Scientist: The target is the transcriptional coactivator p15 (PC4) C-terminal domain-containing protein from Lachnospiraceae.

Target sequence: MTANNYEIKENILTLPKENDSDIYHKELNLISWYGKPVKFDIRGWSDDHTRMTKGISLTEDEFIHIARVGLEKLGGKA

Starting minibinder: SEEEERGERLLRILLDVLRDNDPGMTEEEALREFRPYAEALADWAGRSPKASPKAREFFRDFLAREAAQ

Folding the sequences together gives this model.
Amino acid sequence: MTANNYEIKENILTLPKENDSDIYHKELNLISWYGKPVKFDIRGWSDDHTRMTKGISLTEDEFIHIARVGLEKLGGKA
Amino acid sequence: SEEEERGERLLRILLDVLRDNDPGMTEEEALREFRPYAEALADWAGRSPKASPKAREFFRDFLAREAAQ
Repeated sequence: MTANNYEIKENILTLPKENDSDIYHKELNLISWYGKPVKFDIRGWSDDHTRMTKGISLTEDEFIHIARVGLEKLGGKA
Repeated sequence: SEEEERGERLLRILLDVLRDNDPGMTEEEALREFRPYAEALADWAGRSPKASPKAREFFRDFLAREAAQ
């Protein structure tokens, strides 16, 4: 058996496909890569999770920094 | 500040990931797609025993600020 290089430990958000014909849908997950402590991961996944898109993995602190900046930009919409 | 600049850089990378499969999406549209991720994380931080005190406090303060506006 080939060793698993990642484990999805928790699914936090699953967004629907934008079109029914799309292969990928976006997810926010906690993922352990190579047995390391979990990180927040945003990327597209096929329905059976056999394929993934390019994505970003973030520590909790990194996600907080992104959230602070991004929400300020969204909250400043006048 | 250096932390604000780091946050901006990371946000830009995330927005590029969101746009990767939708070349017609503008930067502003990608930023709006970020909101459900931030909201989901805020909800998770409020209910999950795995969330650190720092994350729990940050998202609690954020949610209180939004409710006041």

Colleague: All structures and binding effects here are computed, not measured.

Scientist: Where does the binder's L41E mutant stand against the starting design?

Colleague: Far behind in predicted binding. L41, in the binder's second helix, rests against the target's F40 and F63, and with glutamate there the binder cannot be placed reliably. Burying a charge against those rings is probably too costly.

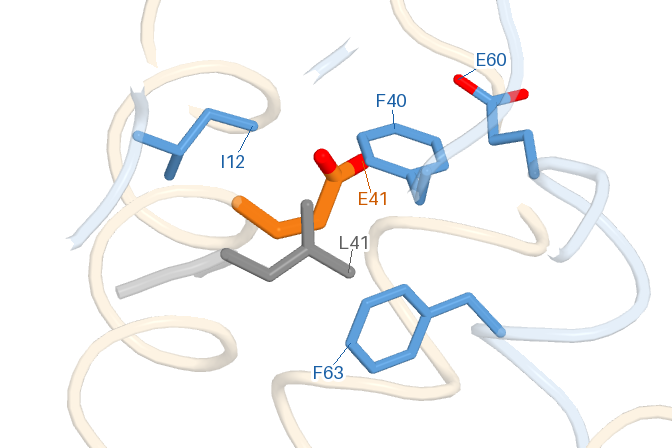
L41E laid onto the earlier pose near target I12, F40, E60 and F63, with the old side chain gray, the new one orange and target residues blue. The close-ups each come from a single predicted structure, whose polar contacts are dashed; a bond that most other predictions lack is treated as absent in the text.

Scientist: Can I order I13A/E66L without losing binding?

Colleague: Yes, binding is predicted to improve, and this becomes the best design so far. In the first helix, alanine gives up most of I13's contact with target I56. In the third, leucine reaches target L71, where glutamate had no lasting partner. That hydrophobic pairing may help, but neither swap is tested alone.

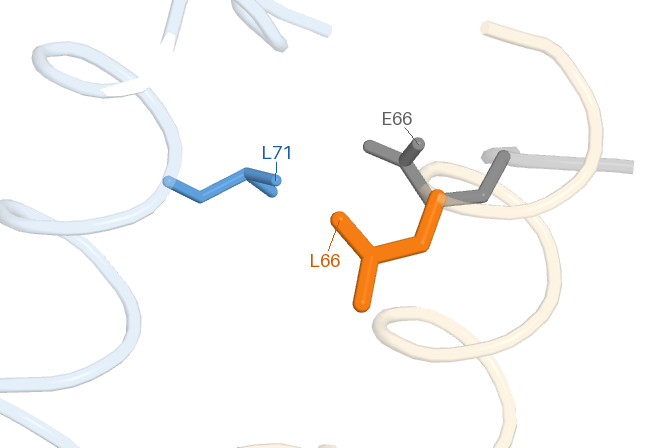
E66L beside target L71.

Scientist: How does R47K affect recognition of the target?

Colleague: Predicted recognition is essentially the same, so arginine stays. Lysine in this second-helix position loses the salt bridge to target E10, which suggests that the bridge adds little.

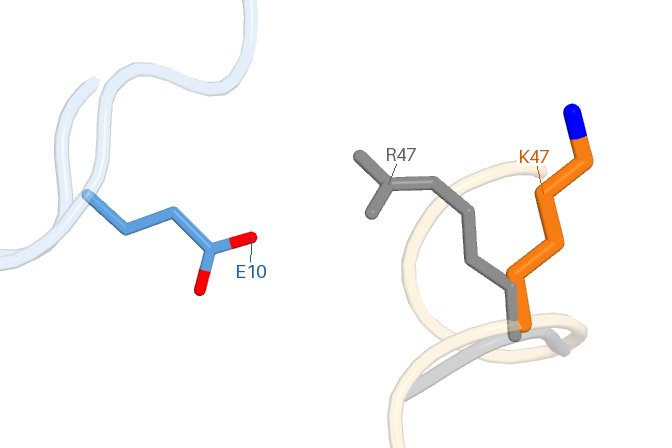
R47K beside target E10.

Scientist: If A55V were built, would it beat the best design so far?

Colleague: Probably not; it is predicted to fall short. Both side chains touch target E60 from the third helix, but with valine the binder's S52 loses its backbone hydrogen bond to E60, and its F59 leaves target I64. The extra bulk may nudge these neighbours away.

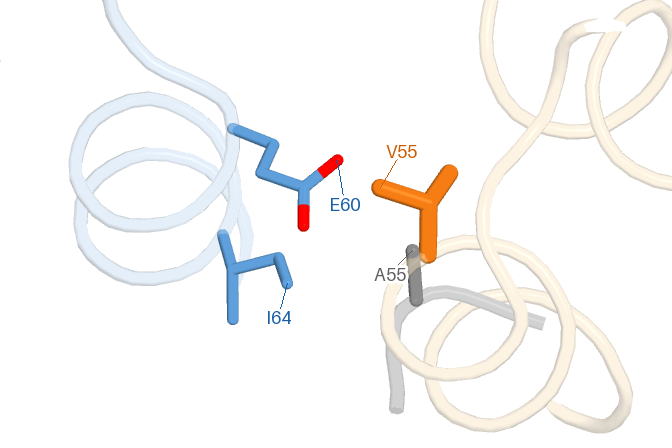
A55V beside target E60 and I64.

Scientist: Does Y37H weaken or strengthen the association?

Colleague: Neither, by prediction, so it is set aside. From the second helix, tyrosine lies on the target's L13, L15, L28 and I42. Histidine loses L28, but its smaller ring seems to cover the patch adequately.

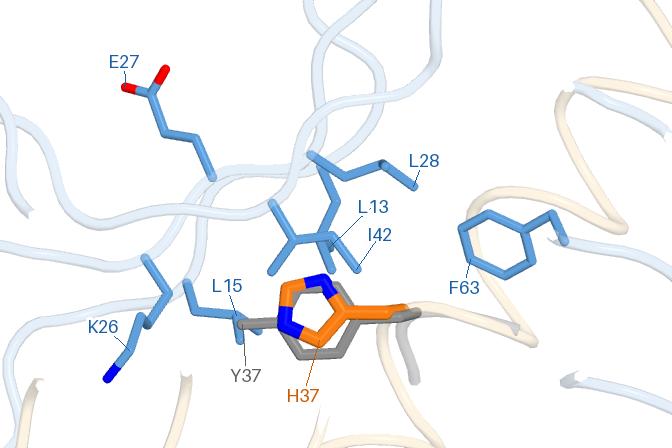
Y37H among target L13, L15, K26, L28 and I42.

Scientist: Where does Y37F stand?

Colleague: Ahead in predicted binding, and it is carried forward. Phenylalanine keeps tyrosine's partners and adds target K26, which the binder's E33 now touches too. A ring without the hydroxyl plausibly suits this largely hydrophobic strand surface better.

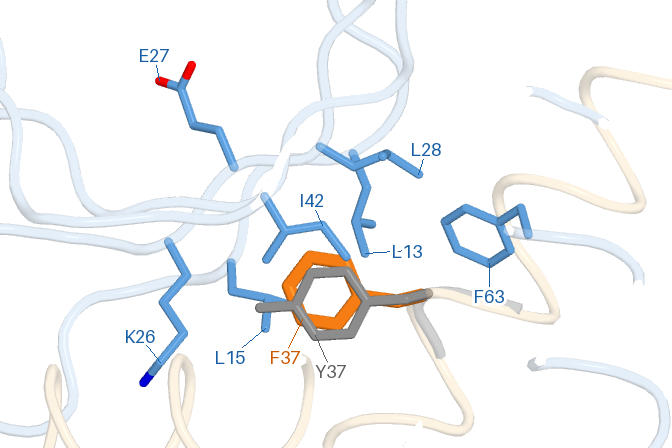
Y37F among target L13, L15, K26, L28 and I42.

Scientist: Is A55E safe to order?

Colleague: No, predicted binding drops sharply. Glutamate puts a negative charge beside the target's E60, and the backbone hydrogen bond from binder S52 again disappears. Repulsion probably compounds the crowding.

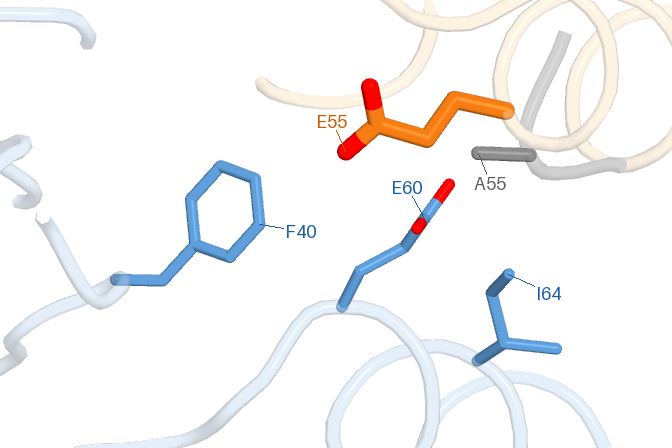
A55E near target F40, E60 and I64.

Scientist: What does F37W do to recognition?

Colleague: It suffers badly in the prediction. Tryptophan keeps phenylalanine's partners and even adds target E27, but binder V17 loses target I56, and binder E33 loses target K26. The larger ring may force the surrounding interface out of place.

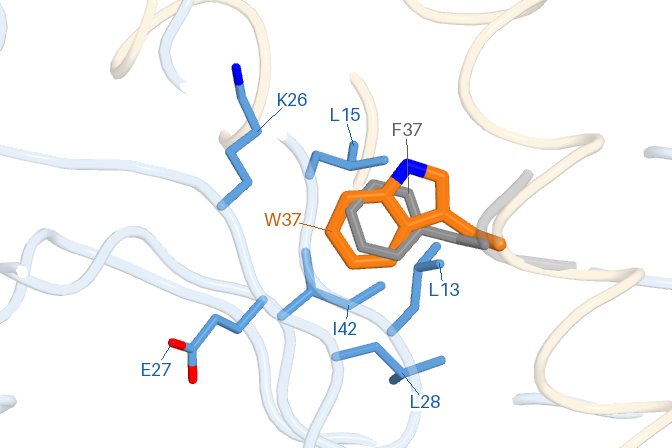
F37W among target L13, L15, K26, E27, L28 and I42.

Scientist: Would A55I beat the best design so far?

Colleague: Probably not; its predicted binding is weaker. Isoleucine reaches beyond target E60 to F40 and I64, yet binder S52 and F59 lose the same contacts as with valine. Every larger residue tried here costs that backbone hydrogen bond, so space looks tight.

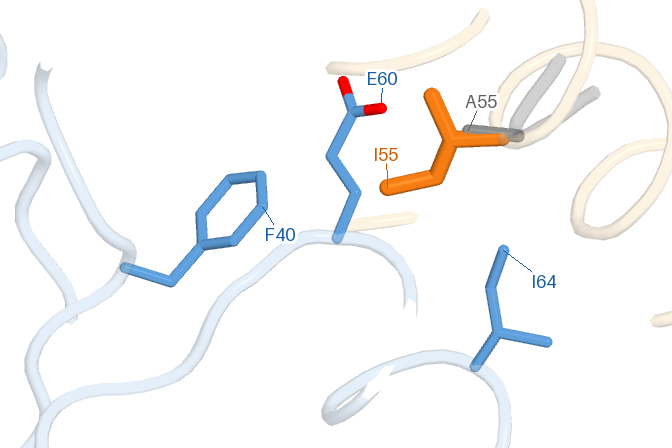
A55I near target F40, E60 and I64.

Scientist: Does F37K strengthen or weaken the association?

Colleague: It is predicted to weaken it greatly. Of the ring's partners, lysine retains only target I42. A flexible, charged chain is probably poor cover for the target's leucines, and its charge may sit badly near target K26.

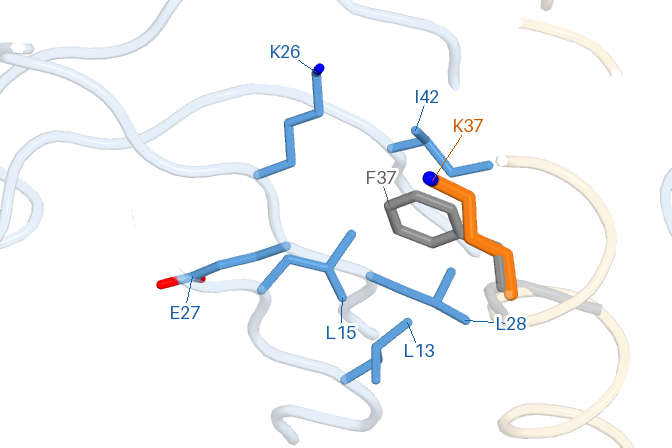
F37K among target L13, L15, K26, L28 and I42.

Scientist: How does P36V compare?

Colleague: It comes out ahead in predicted binding and becomes the best design so far. Proline only grazes target L13, and valine grazes L13 and L15, so direct contact explains little. Removing proline from the second helix may let the binder settle differently. Its L18 gains a backbone hydrogen bond to target K26, and its E3 a hydrogen bond to target H65, although F37 leaves K26.

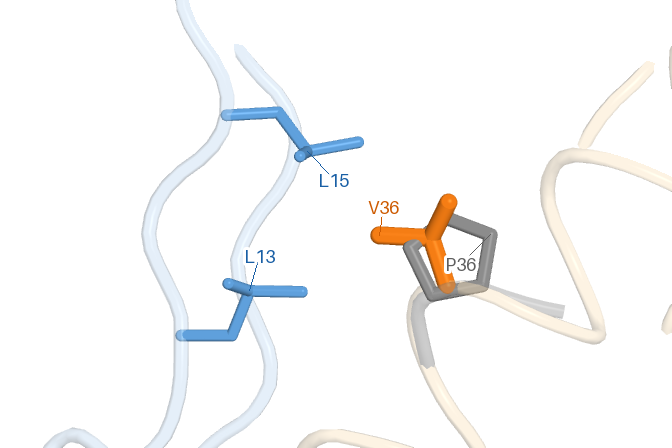
P36V beside target L13 and L15.

Scientist: Can I order F58M without worrying about binding?

Colleague: No, a large drop is predicted. F58, in the third helix, lies across the target's helical residues I64, A67 and R68. Methionine loses A67, as does the binder's neighbouring F59. A thin chain apparently cannot replace the broad ring.

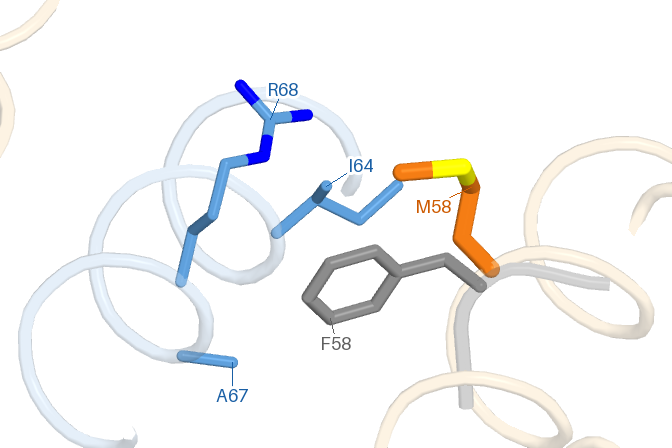
F58M against target I64, A67 and R68.

Scientist: What is the effect of E28S/R47K on recognition?

Colleague: Essentially none is predicted, and neither swap is kept. Position 28, in the second helix, has no stable target partner either way. R47 by now only brushes target E10, so lysine has little to lose.

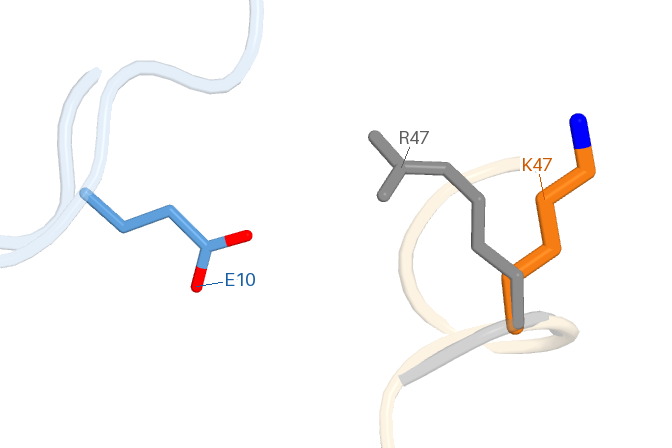
R47K beside target E10.

Scientist: If L14I were built, would it come out on top?

Colleague: Probably not; predicted binding falls. From the first helix, leucine fits among the target's I42, I56 and I66. Isoleucine trades I42 for L58, and salt bridges from binder R6 to target E62 and binder E8 to target K73 vanish. Branching nearer the backbone may shift how the helix sits.

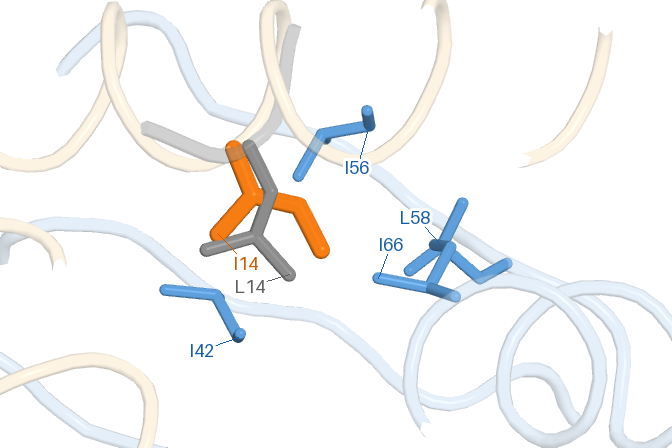
L14I among target I42, I56, L58 and I66.

Scientist: Does F58L weaken or strengthen the association?

Colleague: It weakens it markedly in the prediction. Leucine holds target I64 but loses A67 and R68, and binder F59 again leaves A67. Taken with methionine, this suggests that hydrophobicity alone is insufficient without the ring's shape.

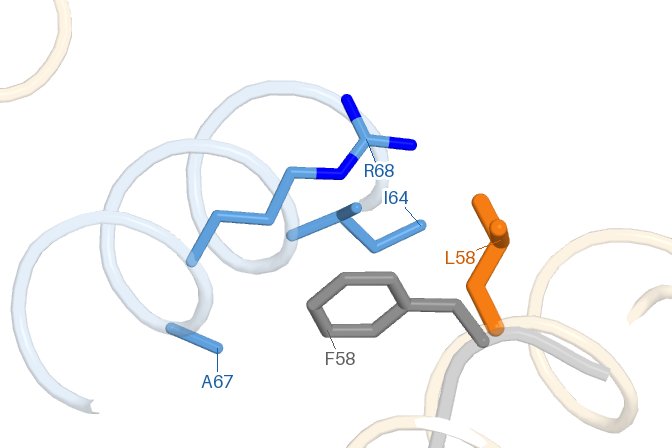
F58L against target I64, A67 and R68.

Scientist: Where does R35Q/R65V stand against the best design so far?

Colleague: Level in predicted binding, so both arginines stay. Glutamine in the second helix still touches target L74, and valine in the third still touches target L71. These contacts probably rely on the side chains' carbon portions more than on charge.

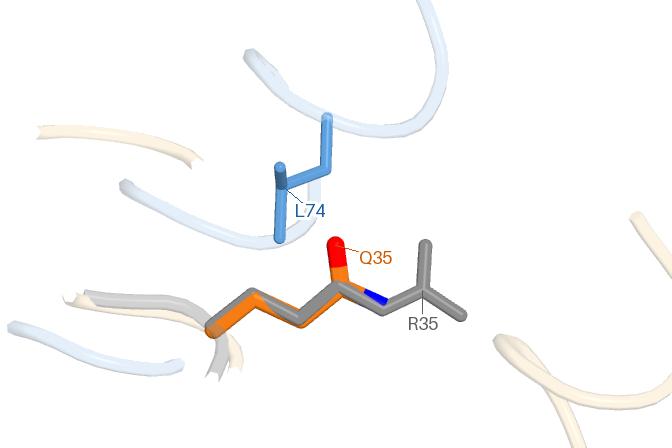
R35Q beside target L74.

Scientist: Could I order L66F without losing binding?

Colleague: No, binding is predicted to drop. Both leucine and phenylalanine meet the target's L71 and L74, so the contacts don't explain the difference.

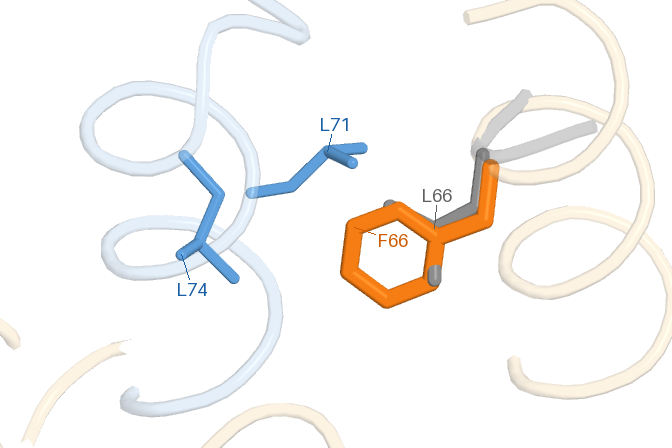
L66F beside target L71 and L74.

Scientist: Which design is best overall?

Colleague: The one carrying I13A/P36V/Y37F/E66L. It is predicted to bind far better than the start, with a confidently modelled interface.

Final sequence: SEEEERGERLLRALLDVLRDNDPGMTEEEALREFRVFAEALADWAGRSPKASPKAREFFRDFLARLAAQ

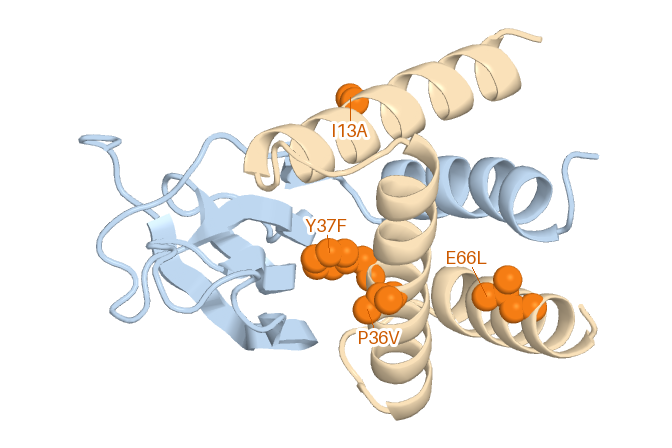
The final complex, with the target pale blue, the binder pale orange and side chains that differ from the start as orange spheres.

Scientist: What does this target want from a binder?

Colleague: The predictions favor well-fitted hydrophobic side chains. On the binder, that means phenylalanine at 37 over the target's strand leucines, leucine at 41 against its F40 and F63, phenylalanine at 58 along its helix, and leucine at 14 among its isoleucines. They also favor valine over proline at 36, leucine over phenylalanine at 66, and a small alanine at 55 that leaves room beside target E60.

Binder positions 28, 35, 47 and 65 look tolerant of the swaps tried. The predictions argue against lysine or tryptophan at 37, glutamate at 41, anything bulkier or acidic at 55, and giving up the ring at 58.